The starting design is a 65-residue helical minibinder that rests its second and third helices against a mostly helical patch of an EAL domain-containing protein, a putative class I c-di-GMP-specific phosphodiesterase from Neisseriales.

Target sequence: MLANLILASYAPTAVRPPAPWCADLAAILAGPDLHAVFQPIVDFADARIVGYEGLIRGPSDSALHSPLNLFAAAEQCQQLLALERACRQVTLRRFAELRLQGALFLNISPQALLDPAFRPGETLGWMRAAGLSPEQVVIELTETRPVGDYALLREATAHYRDMGFRIALDDLGEGFSNLRLWSELRPDYVKLDKYFTQGIASDAAKQQFVRSIQAIAHATGARVIAEGIETADDLACLNGLGLGLGQGYHLGRPLAQPARALDEGVTAALAAFSPCHAAHPWP

Starting binder: RKTHSEEAKEFIEKLEKDIDKLSIAELFKAFYELFFVLQKSKDKKLFKKVSKMFEKIAEAIAKKQ

Predicted structure:
């Protein structure tokens, strides 16, 4: 069964050179070469780290180091389910080994949640072995491909909520489909794409958009997490707009040994009330 | 021939008229489209109209929850 998939995946396509990725991927899946890094998620009011996003890396000396290439290889080689499963196991194990505190944001595709072969009991078993409860885990969903059955996805997420998991919707604003997911799923968190975060301190349109997203989130019981915070000015602006959560290089990089406390400069910036100023963009 | 500002104002007027009839998905779509109107516009009156429409869309979404 798996050998036939490997052989079929080795066949070159007509318009690109054969990728050696299927053999490399098979070696990665068979060995210990996946590793997790963690990026801090910060509560602005408390000026502290309240959790981490788990992010997967392949071997550092490989083209498959990057998650983009790793998942593209898995899709091409028809190993996407196996890779996603391995990623969850590695991330949960490493989070527990590091004794990281707070929530773990765990990336799971909508397709994986809907796959009949995907069973929450396996993930629960790994969590128990790692000493984690469902209440510590946030399922982070991104719709990179259209979901065929939103009602079924809604039922699946409701089931995981009943078990104690929380739901985050990733990459809000990358397309209309992510806004559709918000309307269908009633997530506990929505993650605001870096496009809206970066440069927000000087962009009145981004400020108004984020202000309104925050109002919708409040009305629907969700919290907004700003992604891609890379400057002190953007952090101060987001804080002044009333966002409570954020991540980005200014707050902490994704690392195998992530920060456990905020830098003093970041703490001071969160304590300061800075009005959010845009150059007046309208004549 | 219509300017982008005139097209945006017509869209906002139609949206304001129809807002209570729209599904949650349609309200989110309109919200996203209005952001791009806002980003491209240098018209202060249009900025204010879009900002008010954002508030109305948020209220409409909340009512339908």
């Amino acid at each position: 069964m798996l050998a036939n998939l490997i052989l079929a995946s080795y066949a070159p396509t007509a318009v690109r050179p054969p990728a050696p990725w299927c053999a490399d991927l098979a070696a990665i899946l068979a060995g210990p070469d996946l590793h997790a890094v963690f990026q801090p998620i910060v509560d602005f009011a408390d000026a502290r780290i309240v959790g981490y996003e788990g992010l997967i890396r392949g071997p550092s000396d490989s083209a498959l180091h990057s998650p983009l290439n790793l998942f593209a290889a898995a899709e091409q080689c028809q190993q996407l389910l196996a890779l996603e499963r391995a990623c969850r196991q590695v991330t949960l194990r490493r989070f527990a080994e590091l004794r990281l505190q707070g929530a773990l944001f765990l990336n799971i595709s909508p397709q994986a949640l809907l796959d009949p072969a995907f069973r929450p009991g396996e993930t629960l078993g790994w969590m128990r072995a790692a000493g984690l409860s469902p209440e510590q885990v946030v399922i982070e969903l991104t719709e990179t491909r259209p979901v065929g059955d939103y009602a079924l996805l809604r039922e699946a997420t409701a089931h995981y909520r009943d078990m104690g998991f929380r739901i985050a919707l990733d990459d809000l604003g990358e397309g209309f489909s992510n806004l559709r997911l918000w309307s269908e799923l009633r997530p506990d968190y929505v993650k605001l794409d870096k496009y809206f975060t970066q440069g927000i301190a000087s962009d009145a349109a981004k400020q108004q958009f984020v202000r309104s997203i925050q109002a919708i989130a409040h009305a629907t019981g969700a919290r907004v997490i700003a992604e891609g915070i890379e400057t002190a000015d953007d952090l101060a602006c987001l804080n002044g707009l009333g966002l409570g959560l954020g991540q980005g290089y200014h707050l902490g990089r994704p690392l195998a040994q992530p920060a456990r406390a905020l830098d003093e400069g970041v703490t001071a910036a969160l304590a300061a009330f800075s009005p959010c100023h845009a150059a007046h963009p309208w004549p | 021939r219509k300017t982008h500002s005139e097209e945006a104002k017509e869209f906002i007027e139609k949206l304001e008229k129809d807002i209570d009839k729209l599904s949650i998905a349609e309200l989110f779509k309109a919200f996203y489209e209005l952001f791009f109107v806002l980003q491209k516009s240098k018209d202060k009156k249009l900025f204010k109209k879009v900002s008010k429409m954002f508030e109305k869309i948020a209220e409409a979404i909340a009512k339908k929850q």

The binder's helix 2 supplies a row of aromatic side chains, F28, F31, Y32 and F35, which meet a largely hydrophobic target surface including L179, W182, Y195, F196, F209 and I216. Helix 3 runs past target A204, Q208, S212 and I216, and the binder's last residue reaches target T220. Every structure and binding effect described here comes from computation, not experiment.

Each mutant is built on and compared with the reference, the best design so far.

## Mutant 1: position 51

S51 in the binder's helix 3 lies against target Q208. What happens when S51->A removes its hydroxyl?

Result: The mutation is predicted to be neutral, and the starting design remains the reference. Alanine touches Q208 too, suggesting that this contact does not need the hydroxyl.

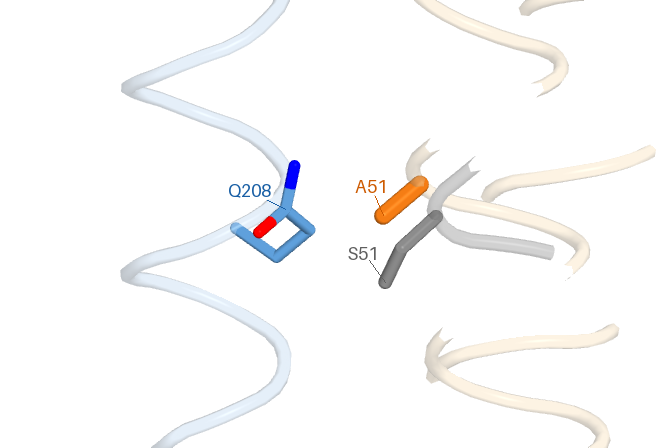
S51->A beside target Q208, with the old side chain in gray, the new one in orange and target residues in blue. In every panel, a dashed line is a polar contact in that particular model; the text goes by what most predictions agree on, which may be fewer bonds.

## Mutant 2: positions 25, 29, 44 and 54

In helix 2, binder A25 grazes target R180 and S183, and K29 leans on target F176. In helix 3, K44 has no lasting contact, while F54 covers target Q208 and S212. How does A25->L/K29->E/K44->A/F54->R fare?

Result: It ranks worse and is dropped. The mutant cannot be placed reliably on the target, so its contacts are unknown. Putting a charged arginine where a phenyl ring sat is a plausible cost, but no single mutation can be blamed.

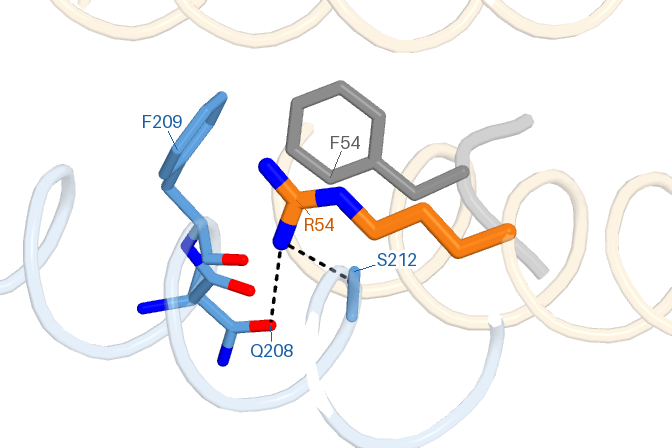
F54->R with target Q208, F209 and S212.

## Mutant 3: position 31

Binder F31, in helix 2, sits among target F209, S212, I213 and I216. What does the smaller, polar side chain of F31->Q do here?

Result: The modelled interface improves, and this mutant becomes the reference. Q31 keeps the F209 contact and hydrogen-bonds to S212, though it no longer reaches the isoleucines. Binder F47 picks up target Q208, while binder Y32 loses its hydrogen bond to the backbone of target G173. Perhaps a slimmer side chain lets the helices settle more comfortably.

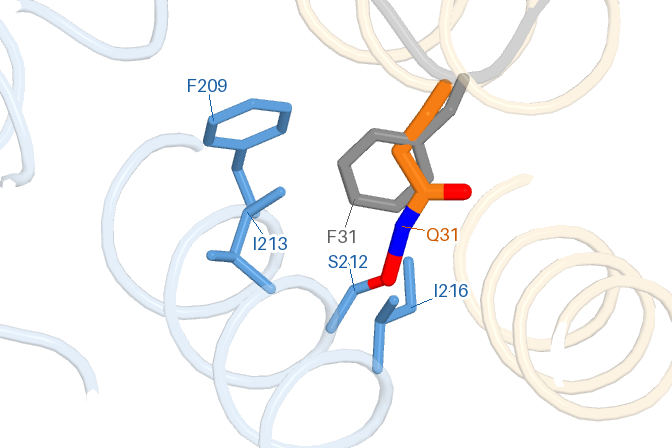
F31->Q among target F209, S212, I213 and I216.

## Mutant 4: position 14

K14 belongs to the binder's helix 1 and makes no persistent contact with the target. Does K14->N matter?

Result: Predicted binding is essentially unchanged, so the reference stands. Asparagine also stays off the interface, which probably explains the indifference. Elsewhere, binder Y32 regains its bond to target G173, and binder K29 leaves target F176.

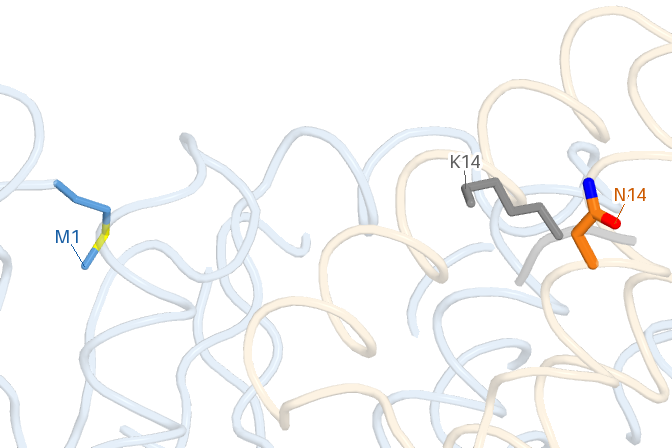
K14->N, shown with target M1.

## Mutant 5: position 65

Q65, in the loop that ends the binder, touches target R186 and T220 and hydrogen-bonds to the arginine. What comes of Q65->W?

Result: The mutation is predicted to boost binding greatly and is carried forward. W65 keeps both neighbors, adds target W182 and S183, and hydrogen-bonds to R186 through its backbone. Binder Y32 also gains target G175. The broad indole ring likely anchors the binder's tail by covering aromatic and arginine surfaces that suit it well.

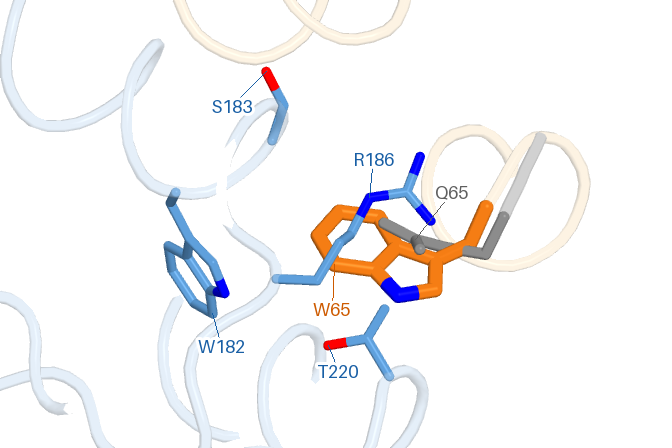
Q65->W with target W182, S183, R186 and T220.

## Mutant 6: position 31

Binder Q31 touches target F209 and hydrogen-bonds to target S212. How does a nonpolar side chain of similar size compare, in Q31->L?

Result: The two rank about equally, and glutamine stays. Leucine retains F209 but cannot form the hydrogen bond. In helix 3, binder S51 takes over from F47 against target Q208. The bond to S212 thus looks dispensable, and glutamine's earlier advantage may have come from being less bulky than phenylalanine.

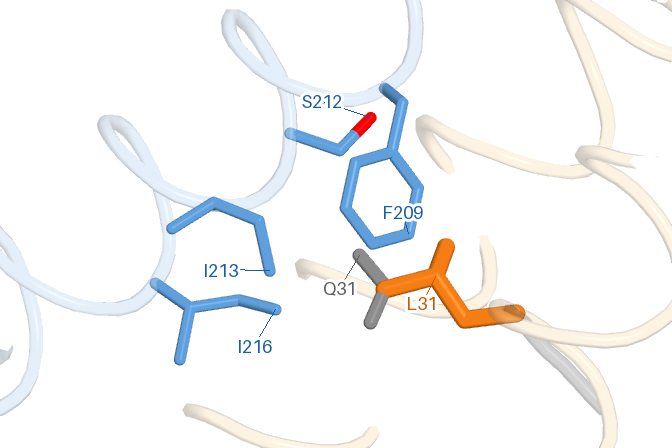
Q31->L among target F209, S212, I213 and I216.

## Mutant 7: position 29

Binder K29 rests against target F176. What if K29->E reverses its charge?

Result: The reversal is predicted to be neutral and is not kept. Glutamate meets F176 as well, so the contact probably relies on the side chain's carbon stem more than its charge. This also makes K29->E an unlikely sole cause of mutant 2's decline.

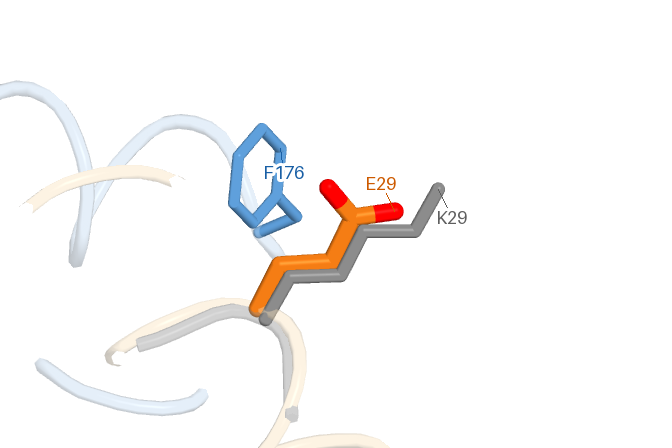
K29->E next to target F176.

## Mutant 8: positions 28, 35, 39 and 54

Binder F28 nestles against target L179, W182, S183 and I216, and F35 against target Y195, F196, A205, K206 and F209. Binder Q39 hydrogen-bonds to target Y195, while F54 covers target Q208, F209 and S212. What is the effect of F28->Y/F35->R/Q39->R/F54->Y?

Result: This is a far poorer predicted binder, with no dependable binding geometry, and it is discarded. The mutations cannot be separated, but arginine at 35 is a reasonable suspect: it would bring a positive charge into a largely hydrophobic site beside target K206.

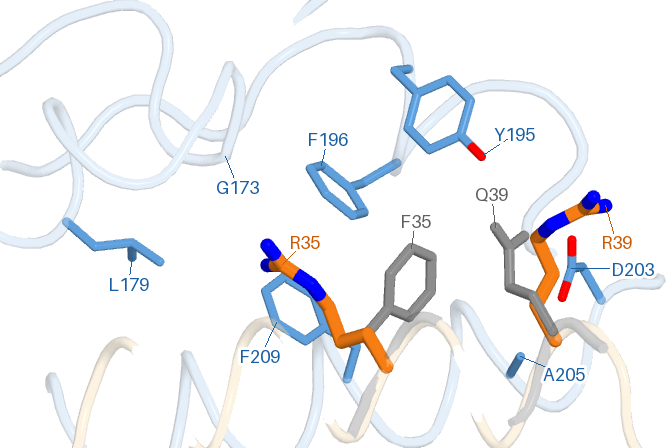
F35->R and Q39->R laid onto the earlier design's pose, near target Y195, F196, D203, A205 and F209.

## Mutant 9: positions 29, 38, 39 and 54

In helix 2, binder K29 touches target F176, L38 touches target A205, and Q39 bonds to target Y195. Binder F54 lies over target Q208, F209 and S212. Where does K29->R/L38->F/Q39->I/F54->Q lead?

Result: The modelled interface deteriorates sharply, leaving the reference in place. Binder F38 reaches target A205 and W282, but R29 only brushes target L179, I39 only brushes A205, and Q54 hardly engages the old ring's partners. Contacts also shift at binder Q31, Y32 and F36. Losing the hydrogen bond at 39 and the nonpolar cover at 54 may both contribute, though neither is tested alone.

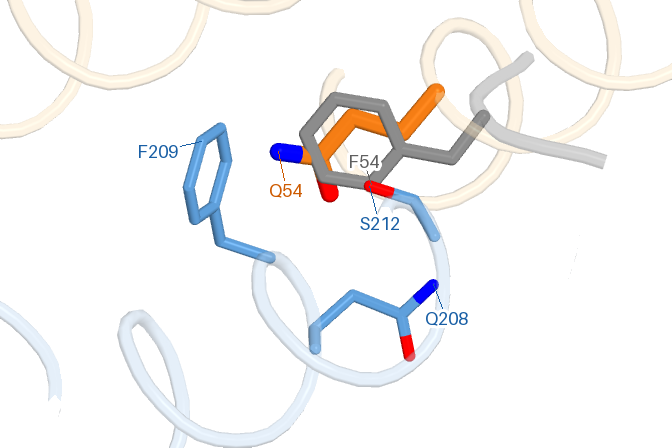
F54->Q with target Q208, F209 and S212.

## Mutant 10: position 51

In the current reference, binder S51 hydrogen-bonds to target Q208. How does the long, charged side chain of S51->K fit?

Result: The ranking hardly moves, and serine stays. Lysine lies along Q208 without the hydrogen bond, and binder F28 loses touch with target S183. Since alanine was also tolerated, position 51 seems undemanding.

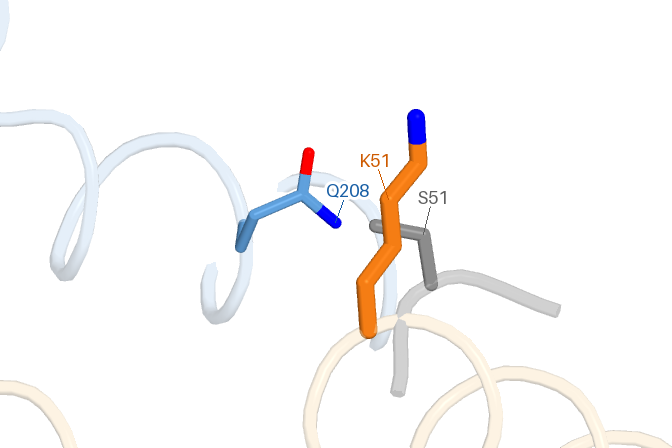
S51->K beside target Q208.

## Mutant 11: positions 32, 35, 51 and 54

Binder Y32 touches target G175 and L179, and F35 occupies the site around target Y195, F196 and F209. Binder S51 bonds to target Q208, and F54 covers target Q208, F209 and S212. What does Y32->W/F35->Y/S51->A/F54->M bring?

Result: The combination is predicted to be beneficial, and all four mutations enter the reference. W32 extends its reach to target G173, F196 and F209. Y35 keeps the old ring's contacts and adds a hydrogen bond to Y195. A51 still meets Q208 and M54 keeps phenylalanine's partners, while binder Q31 lets go of F209 and S212.

Wider aromatic coverage and the new bond are plausible reasons, although credit belongs to the set. S51->A was neutral by itself earlier, so it probably adds little.

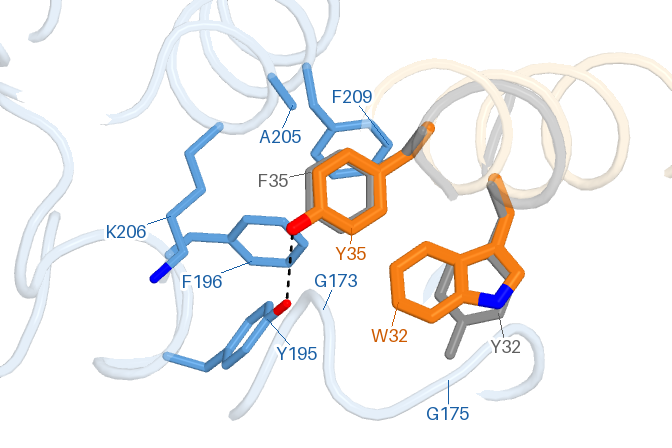
F35->Y and Y32->W with target G173, G175, Y195, F196, A205, K206 and F209.

## Mutant 12: position 28

Binder F28 sits against target L179, W182, S183 and I216. How does F28->Q, the same exchange made at position 31, play out here?

Result: It is predicted to diminish binding severely, so F28 stays. Glutamine touches L179 and hydrogen-bonds to its backbone, but abandons the other partners. Binder W32 loses target G173 and G175, and contacts shift at binder I24 and W65. A hydrogen bond apparently cannot replace a ring filling this hydrophobic site.

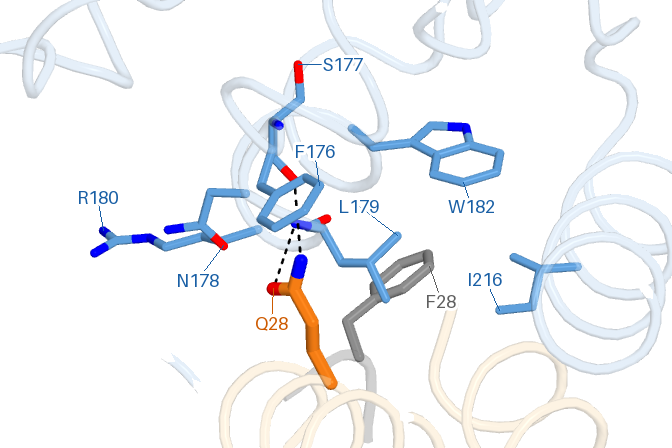
F28->Q near target F176, L179, R180, W182 and I216.

## Mutant 13: position 25

Binder A25 just skims target F176 and R180. What does the added bulk of A25->V do?

Result: No clear change in binding is predicted, and alanine is retained. Valine makes fuller contact with both residues, but binder I24 loses target S183, so the small shifts may cancel.

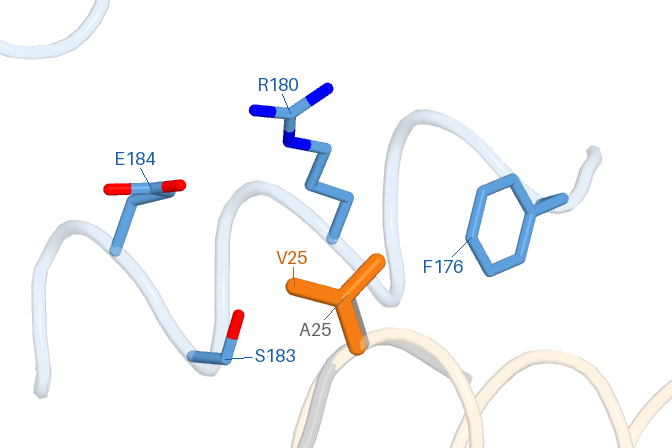
A25->V with target F176, R180, S183 and E184.

## Mutant 14: position 43

Binder D43, in the loop between helices 2 and 3, has no stable partner on the target. Does D43->T make a difference?

Result: The mutant ranks level with the reference and is set aside. Threonine only grazes target W282, probably too lightly to matter. Binder F47 and M54 lose target Q208, while F47 gains target A205.

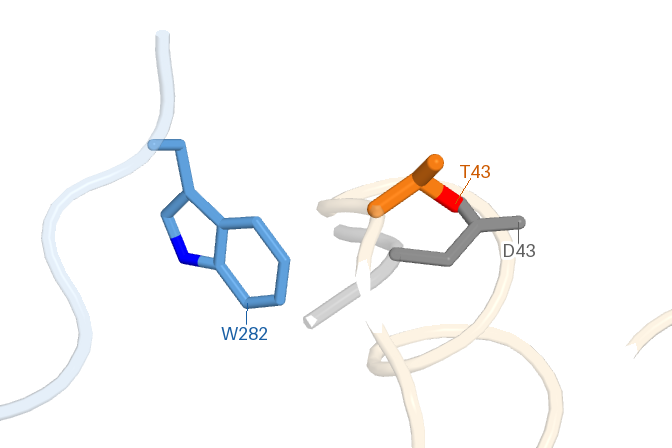
D43->T near target W282.

## Mutant 15: position 38

Binder L38 lies against target A205 and Q208. How does its isomer behave in L38->I?

Result: The swap is predicted to be neutral, so leucine remains. Isoleucine meets the same residues, suggesting that either shape fits. Binder Q39 loses its hydrogen bond to target Y195 with no evident penalty, so that bond alone is unlikely to explain mutant 9.

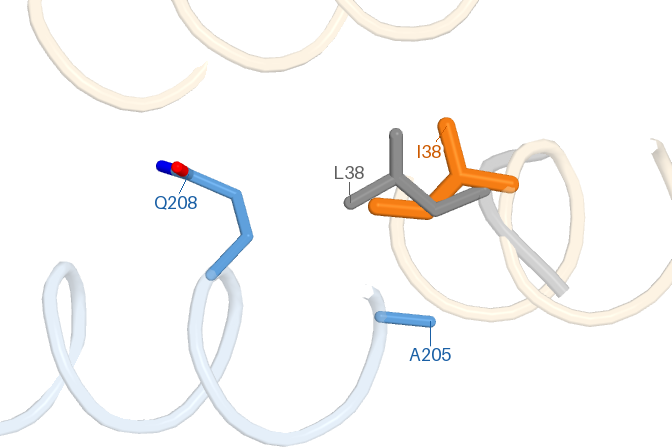
L38->I with target A205 and Q208.

## What this target wants

The best design is mutant 11, which carries F31->Q/Y32->W/F35->Y/S51->A/F54->M/Q65->W relative to the start. It is a far better predicted binder than the starting design, and its interface is modelled with confidence.

Final binder: RKTHSEEAKEFIEKLEKDIDKLSIAELFKAQWELYFVLQKSKDKKLFKKVAKMMEKIAEAIAKKW

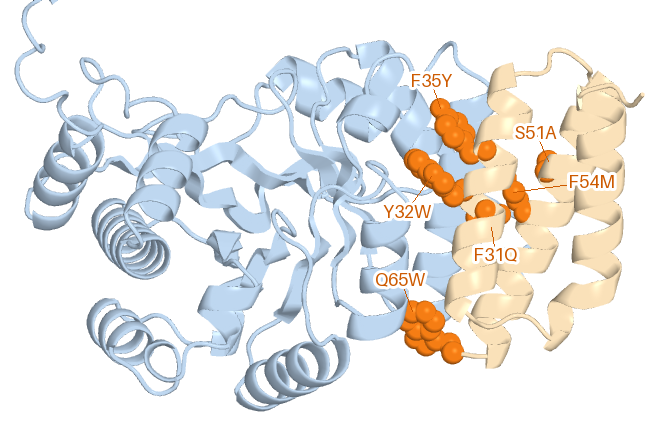
The final complex, with the target in pale blue, the binder in pale orange and side chains that differ from the start as orange spheres.

The predictions favor aromatic anchors at both ends of the site. The clearest evidence is for binder F28, against target L179, W182 and I216, and binder W65, against target W182 and R186. Binder W32 and Y35 cover the region around target Y195, F196 and F209, though their support comes from a combined mutant.

Between the anchors, the predictions prefer a medium-sized side chain at binder position 31, glutamine or leucine, to phenylalanine. The better-ranked designs keep phenylalanine or methionine at 54, facing target Q208, F209 and S212, and leucine or isoleucine at 38, against target A205. Binder positions 14, 25, 29, 43 and 51 tolerate the single mutations tried, without predicted gain.

The main thing to avoid is trading the ring at 28 for a polar side chain such as glutamine. Arginine at 35 and arginine, glutamine or tyrosine at 54 also warrant caution, although they appear only alongside other mutations. Overall, well-fitted hydrophobic coverage seems to matter more to predicted binding than any one side-chain hydrogen bond.